# Redesigning a minibinder against a DUF4440 domain-containing protein

The target is a DUF4440 domain-containing protein from an Actinomycetota bacterium.

Target sequence: MNPNPDTAGRASSTIDLAELLQRYSDAWHRHDLDAIMSMHTDDTVFHLHNGNGAAVGAPQVREAFQLALAVYPDLSATQTAVEIGETHALVQSVMRSSAAGRVVEAEAVDVFRFVDGLISRKDTYLDTAALAG

Starting binder: MRRLTLEDLEKGEVSLGDDDENFRIVLKREGNLLTVKLSSDGKVIFDFEYRGLDDEEMEKQLEKVIEAADKLYDERNR

Structure prediction before any mutation:
Amino acid sequence: MNPNPDTAGRASSTIDLAELLQRYSDAWHRHDLDAIMSMHTDDTVFHLHNGNGAAVGAPQVREAFQLALAVYPDLSATQTAVEIGETHALVQSVMRSSAAGRVVEAEAVDVFRFVDGLISRKDTYLDTAALAG
Amino acid sequence: MRRLTLEDLEKGEVSLGDDDENFRIVLKREGNLLTVKLSSDGKVIFDFEYRGLDDEEMEKQLEKVIEAADKLYDERNR
């Protein structure tokens, strides 16, 4: 429970969401799983749309993100489009990783939904086989 | 803690986790391709593939996956 109403009201603006997404990107760059999860709601959902089911709730989402960070240690992204609404955002990117000394890449889309300035859902569309090499 | 080796994967598929559905990581090797799947509550919630050049690169990646799997299992086991 946040006892400061000014902080809660500020977190819902579109400007705040752009800053959140920047901090989120930076946290992924640093492999800071605690920071990443702090930007998600307790009931957050992550769904990687490559035939998988959704990770539901912060504990499962943390498990998925922890494994992603471990298996893609040099993954980077170049954003090619960003659209931010009042309660959602769409980020298009080219993801790059190394596979056996080769740079491999895949196009990705992330669709974010927000509640009170935190990520309540992240849908990722990405062909992970393309990143394998 | 069990350390998997390339010899363990020569027979194909190895898994770590709980057979009862709550948590499982499955590792599978087909030649130069390593496939990893994380299941939680009976569904796959994350997967990844890695294609290595040689056995040394495959073993390095395998060690990272095993370490991650051990951490995930410890965090779920209460």
């Amino acid at each position: 429970m946040n006892p400061n109403p000014d902080t809660a009201g500020r977190a819902s603006s579109t400007i705040d969401l752009a800053e959140l997404l920047q901090r989120y990107s930076d946290a992924w760059h640093r492999h800071d799983l605690d920071a990443i999860m702090s930007m998600h709601t307790d009931d957050t959902v992550f769904h990687l749309h490559n035939g998988n089911g959704a990770a539901v709730g912060a504990p499962q989402v943390r498990e998925a993100f922890q494994l992603a960070l471990a298996v893609y240690p040099d993954l980077s992204a170049t954003q090619t489009a960003v659209e931010i609404g009042e309660t959602h955002a769409l980020v298009q990117s080219v993801m790059r990783s190394s596979a056996a000394g080769r740079v491999v890449e895949a196009e990705a889309v992330d669709v974010f939904r927000f509640v009170d300035g935190l990520i309540s859902r992240k849908d990722t569309y990405l062909d992970t086989a393309a990143l394998a090499g | 803690m069990r350390r998997l080796t390339l010899e363990d994967l020569e027979k194909g598929e190895v898994s770590l986790g709980d057979d009862d559905e709550n948590f499982r990581i499955v590792l599978k090797r087909e030649g130069n391709l390593l496939t990893v799947k994380l299941s939680s509550d009976g569904k796959v919630i994350f997967d990844f593939e890695y294609r290595g050049l040689d056995d040394e690169e495959m073993e390095k990646q395998l060690e990272k996956v095993i370490e991650a799997a051990d951490k995930l299992y410890d965090e779920r086991n209460r």

All structures and binding effects described here are model predictions, not experimental findings.

## Trial 1: F23→Y, A68→S, L72→A, E75→S

What happens when the binder's second helix gains small side chains and strand 2 a tyrosine? The modelled interface deteriorates. S68 adds hydrogen bonding to target Q66, and Y23 still rests against target E63. However, L72 covered both of those residues, whereas A72 only grazes Q66. The lost packing may outweigh the polar gain.

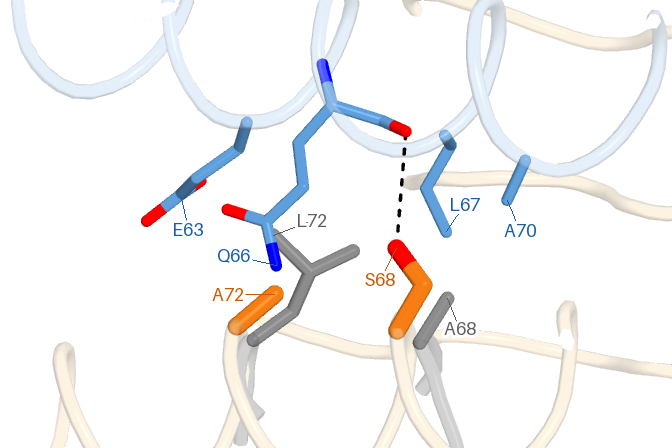
A68→S and L72→A near target E63, Q66 and L67, with old side chains gray, new ones orange and target residues blue. Throughout, dashed lines are the polar contacts of just the one model drawn; a bond that most other predictions lack is treated as absent in the text.

## Trial 2: L38→M, K43→W

How do methionine in strand 3 and tryptophan in strand 4 fare? The binder is predicted to bind more weakly. M38 adds target A64 to leucine's partners, E63 and L67. But W43 drops lysine's hydrogen bond to the target A54 backbone, and binder S40 and D41 leave target Q60. Neither mutation can be blamed alone.

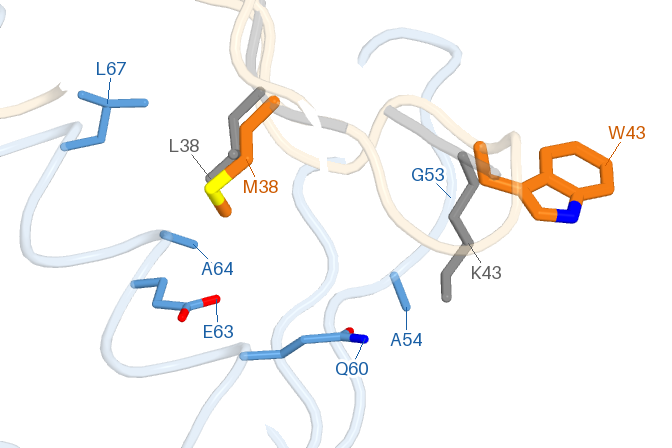
L38→M and K43→W beside target A54, Q60, A64 and L67.

## Trial 3: K43→H, D47→E, E57→R

What about exchanging polar residues for other polar residues? Predicted binding is essentially unchanged, so the starting design remains the incumbent, the best so far. H43 preserves the bond to target A54, and E47 still engages target N50 and N52, the former through its backbone. R57 loosens its hold on target A100, while binder Y50 moves against it.

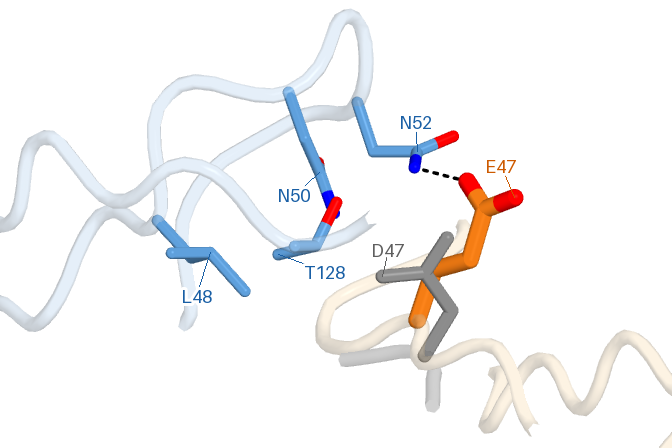
D47→E near target N50 and N52.

## Trial 4: F46→T, R51→E, L72→G

What follows from two smaller side chains and a charge reversal? The combination is predicted to destabilize the complex. F46 lay among target L48, A64, L67 and A68, but T46 reaches only A64. G72 gives up leucine's packing, and E51 trades arginine's backbone pairing with target A132 for a bond to target R102. Any of these could contribute.

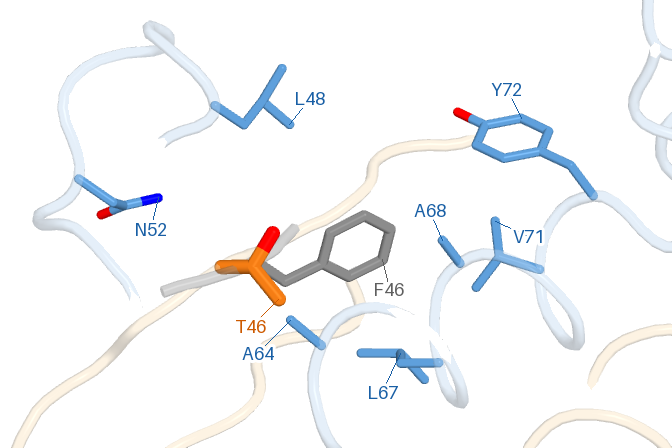
F46→T among target L48, A64, L67 and A68.

## Trial 5: D47→N, R51→M, K71→Q, L72→K

How does redistributing charge across strand 4 and helix 2 turn out? The modelled interface deteriorates sharply, and the binder has no reliable placement. In the incumbent, D47 bonds to target N50 and N52, R51 pairs with target A132, and L72 lies against the target helix. Disturbing these together may be too much, but there are no dependable new contacts to tell us.

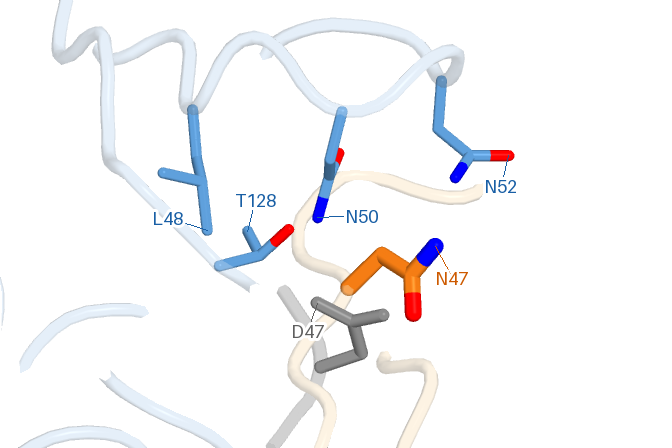
D47→N by target N50 and N52.

## Trial 6: L38→N, K43→F, D47→N

And if D47→N comes with different companions? Much weaker binding is predicted, again without a trustworthy complex. N38 puts a polar amide where leucine met the hydrophobic target L67, and phenylalanine cannot make K43's side-chain hydrogen bond. D47→N is shared with the previous trial, which raises suspicion without isolating it.

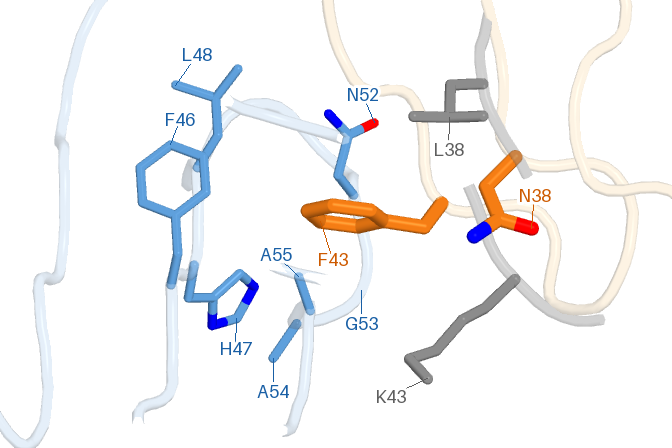
K43→F and L38→N, laid onto the incumbent's pose, with target F46, L48, N52 and A54.

## Trial 7: F48→L, E57→L, K64→F, E75→P

What do hydrophobic replacements and a proline bring? They are predicted to destabilize the complex severely, leaving its arrangement uncertain. F48 had rested against target V71 and Y72, and E57 against target A100. Proline lacks the amide hydrogen that helices use, so P75 might distort helix 2, though the cause remains unresolved.

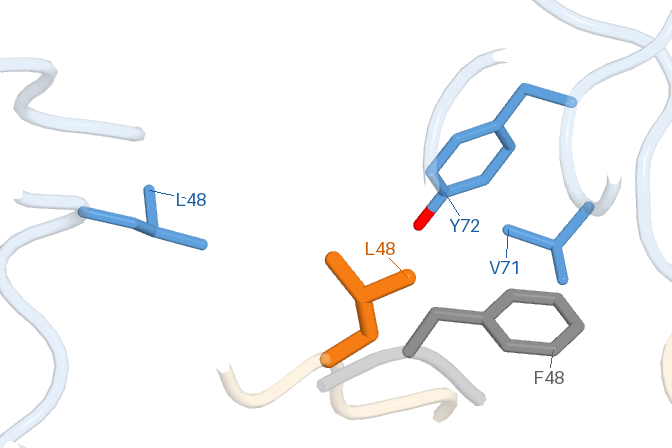
F48→L near target L48, V71 and Y72.

## Trial 8: F23→L, D41→E, K43→A, F46→H

What results when histidine takes position 46 amid changes to nearby strands and a loop? The modelled interface deteriorates. H46 meets target F46, L48 and A64 but loses L67 and A68, and its polar ring may suit this hydrophobic patch poorly. E41 and A43 also surrender hydrogen bonds to target Q60 and A54, respectively.

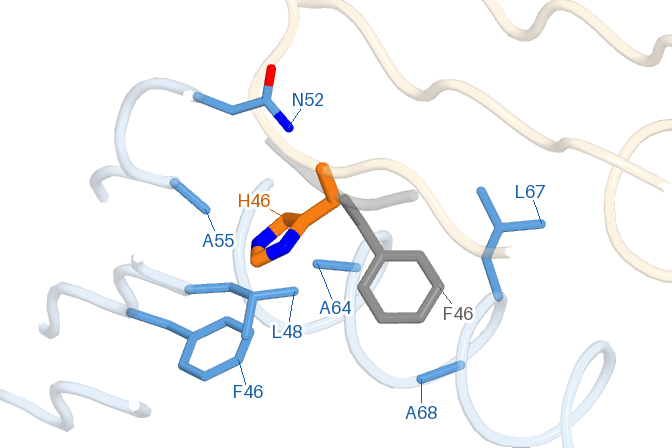
F46→H among target F46, L48, A64 and L67.

## Trial 9: L38→M, L53→D, L72→I

How does M38 do alongside a loop aspartate and a branched helix residue? This variant is predicted to bind more tightly and becomes the incumbent. M38 again adds target A64, I72 extends leucine's contacts to target L67, and D53 meets target A100, where leucine had no lasting partner. Binder V36 also settles against target L67 and V71.

Broader coverage of the target helix plausibly helps. The Q60 contacts lost in trial 2 disappear here too, so they seem dispensable.

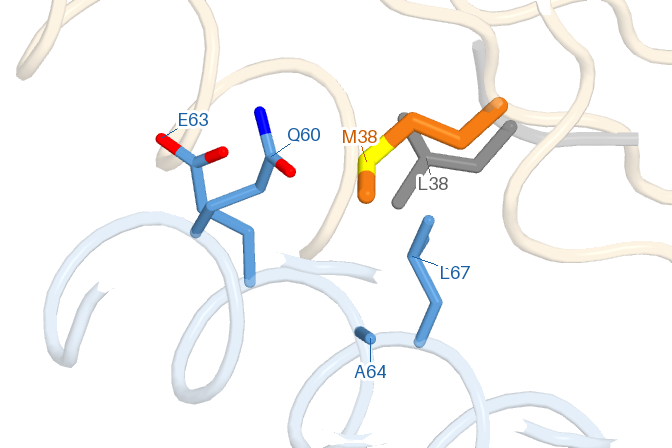
L38→M beside target E63, A64 and L67.

## Trial 10: I25→E, F46→V, F48→M, E49→N

What if both phenylalanines of strand 4 go, with polar changes nearby? The modelled interface deteriorates. V46 loses target A68, while M48 picks it up but loses target L48 and T128. N49 retains the backbone bond to target Y72. E25 places a charge near the hydrophobic target L67, a possible further cost.

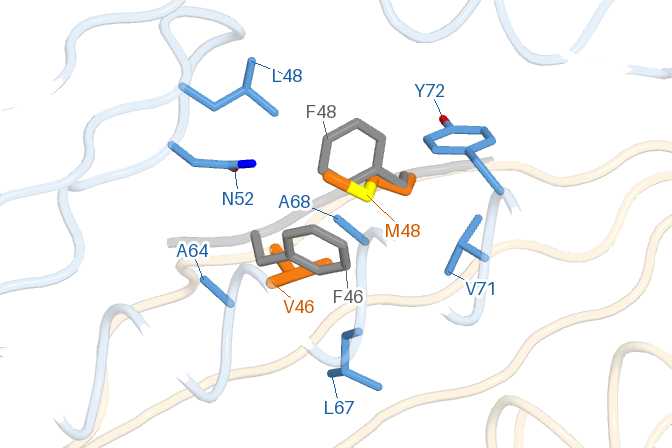
F48→M and F46→V near target L48, L67, A68 and Y72.

## Trial 11: F48→L, K64→R

What does F48→L do when paired with a lysine-to-arginine exchange? The pair is predicted to stabilize the complex, and both mutations are carried forward. Binder L48 keeps target V71, Y72 and T128 and trades target L48 for A68. R64 lies along target A70 and P73, where lysine only brushed A70. Leucine at 48 is therefore workable, suggesting that trial 7's outcome involved its companions or the earlier background.

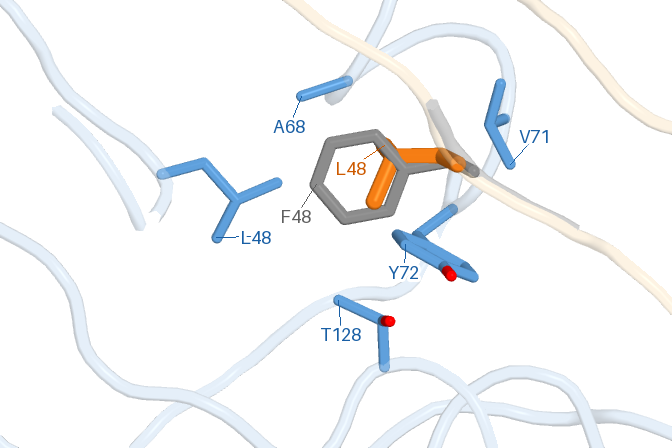
F48→L among target A68, V71, Y72 and T128.

## Trial 12: R51→A, I72→L

What comes of trimming position 51 and restoring leucine at 72? Predicted binding becomes far weaker. L72 touches the same target residues as isoleucine. A51 still pairs with the target A132 backbone but loses arginine's hydrogen bond and packing with target G133. This points toward the arginine side chain, although neither mutation is tested alone.

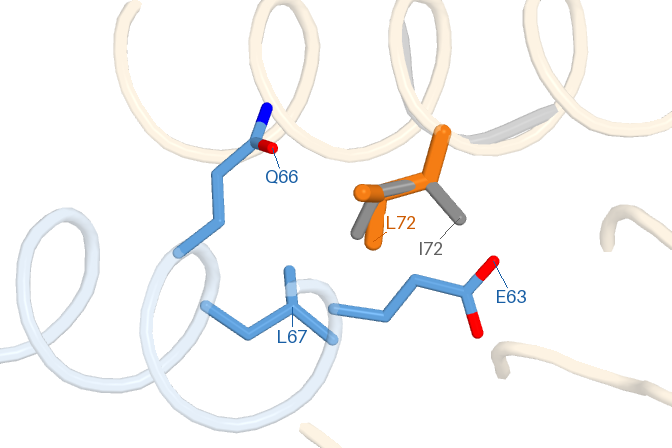
I72→L against target E63, Q66 and L67.

## Trial 13: Q61→W, R64→L, K71→L

How does a more hydrophobic helix 2 behave? The modelled interface deteriorates drastically, with no credible docking arrangement. Q61 had hydrogen-bonded to the backbone of target A70 and V71, and R64 had lain against target A70 and P73. Exposed backbone may favor flexible polar partners over these replacements.

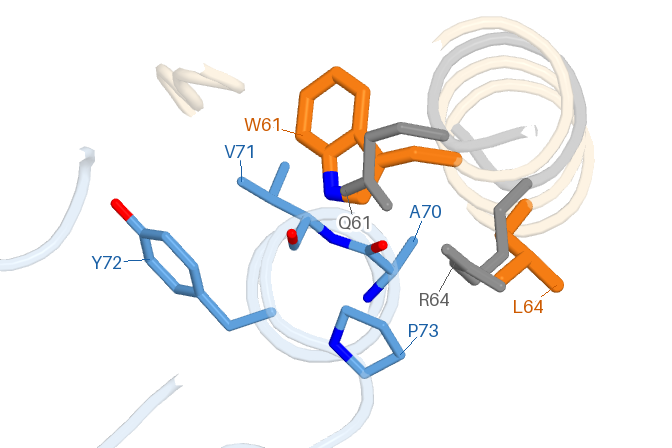
Q61→W and R64→L, laid onto the incumbent's pose, near target A70, V71 and P73.

## Trial 14: F23→M, E49→K, R51→Y, E75→R

What happens when two glutamates turn positive and two other side chains change? The binder is predicted to bind more weakly. K49 keeps the backbone bond to target Y72. Y51 pairs with target A100 as well as A132, yet loses G133. R75 approaches target R62, where like charges may repel.

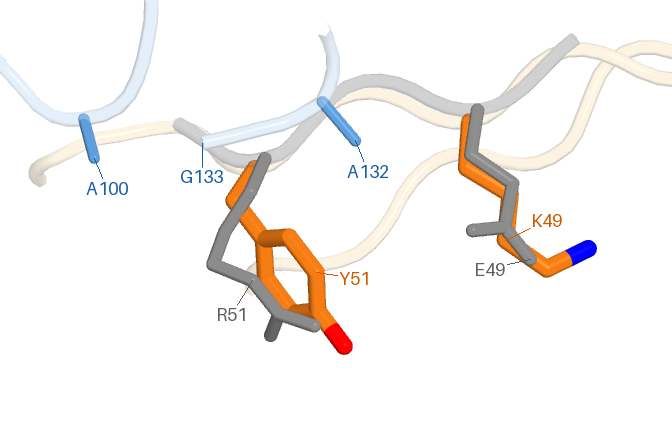
R51→Y and E49→K, with target A100, A132 and G133.

## Trial 15: E49→L, Y50→W, D53→N, I72→R

What is the effect of tryptophan at 50 and arginine at 72, with acids removed at 49 and 53? The set is predicted to destabilize the complex. W50 adds contact with target V71 and a bond to the target S98 backbone. R72 forms a salt bridge with target E63 but abandons Q66 and L67. As in trial 1, new polar bonds may not repay lost packing.

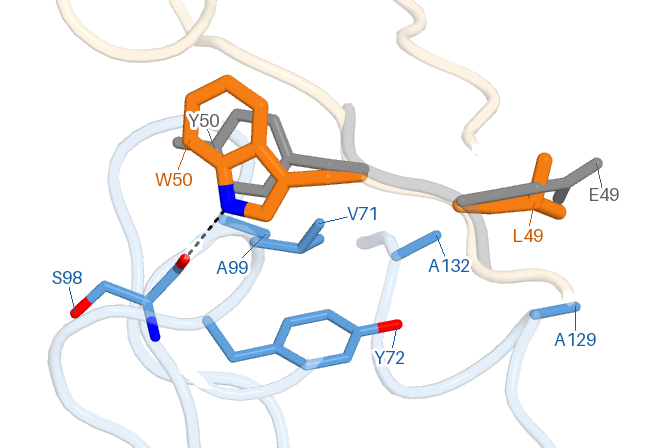
Y50→W and E49→L near target V71, Y72, S98 and A99.

## Trial 16: K43→E, F46→L, D47→S, Y50→V

Where does reworking strand 4 with mostly smaller residues lead? The modelled interface improves, making this the incumbent. Binder L46 retains only target A64 and L67, and V50 exchanges target Y72 and A99 for V71. S47 keeps the backbone bond to target N50, while E43 just skims target G53. The contacts thin out overall, so they do not explain the gain.

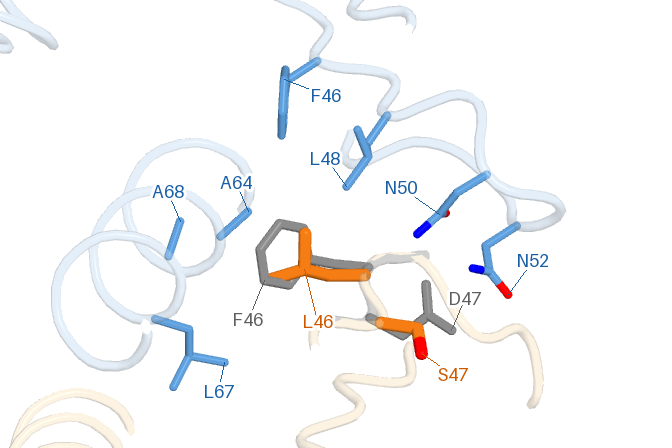
F46→L and D47→S near target N50, N52, A64 and L67.

## Trial 17: L33→F, R51→M, R64→Y

What if both interface arginines at 51 and 64 change, along with L33? Weaker binding is predicted. M51 meets target R102 but loses the bonds to A100, A132 and G133. Y64 stays against target P73 without arginine's bond to the A70 backbone, and F33 finds no lasting partner. The missing hydrogen bonds are a plausible cause.

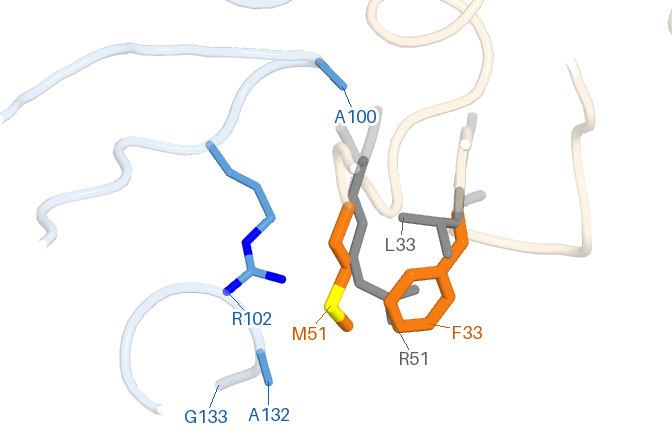
R51→M and L33→F near target A100, R102, A132 and G133.

## Trial 18: V44→L, A68→S

How do a longer side chain at 44 and a hydroxyl at 68 compare with the incumbent? The modelled interface holds about level, and neither mutation is kept. L44 preserves valine's contact with target N52 and backbone pairing with target G53. S68 again bonds to target Q66, without evident benefit.

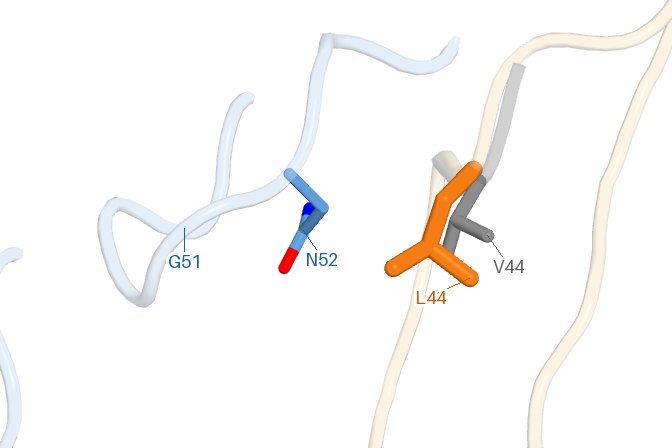
V44→L beside target G51 and N52.

## The final design

The best design comes from trial 16 and includes the mutations from trials 9 and 11. Its interface is confidently modelled, and it is predicted to bind far more tightly than the start.

Final binder: MRRLTLEDLEKGEVSLGDDDENFRIVLKREGNLLTVKMSSDGEVILSLEVRGDDDEEMEKQLERVIEAADKIYDERNR

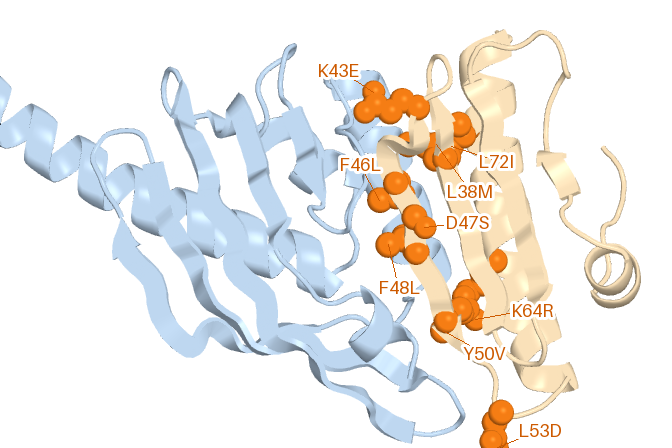
The final complex, with the target pale blue, the binder pale orange and side chains that differ from the start as orange spheres.

## What this target wants from a binder

The predictions favor hydrophobic coverage of the target helix around A64, L67, A68 and V71. Binder V36, M38, L46, L48, V50 and I72 supply it, without needing aromatic rings. Leucine works at 46, whereas variants with threonine, histidine or valine fall behind. At 72, small or charged replacements accompany weaker predicted binding.

They also favor preserving strand 4's backbone hydrogen bonds, from binder 44 to target G53, 47 to N50, 49 to Y72, and 51 to A100 and A132. Side chains at 44 and 49 can change without breaking those bonds, and serine is sufficient at 47.

Arginine is the favored residue at binder 51 and 64, where it bonds to the backbone of target G133 and A70, respectively. Every variant replacing either arginine does worse, and binder R76 provides a salt bridge to target E63 in both the starting and final designs.

The models counsel against polar residues on the hydrophobic patch, asparagine at 47, proline in helix 2 and positive charge near target R62. Because every trial combines mutations, these preferences remain inferences.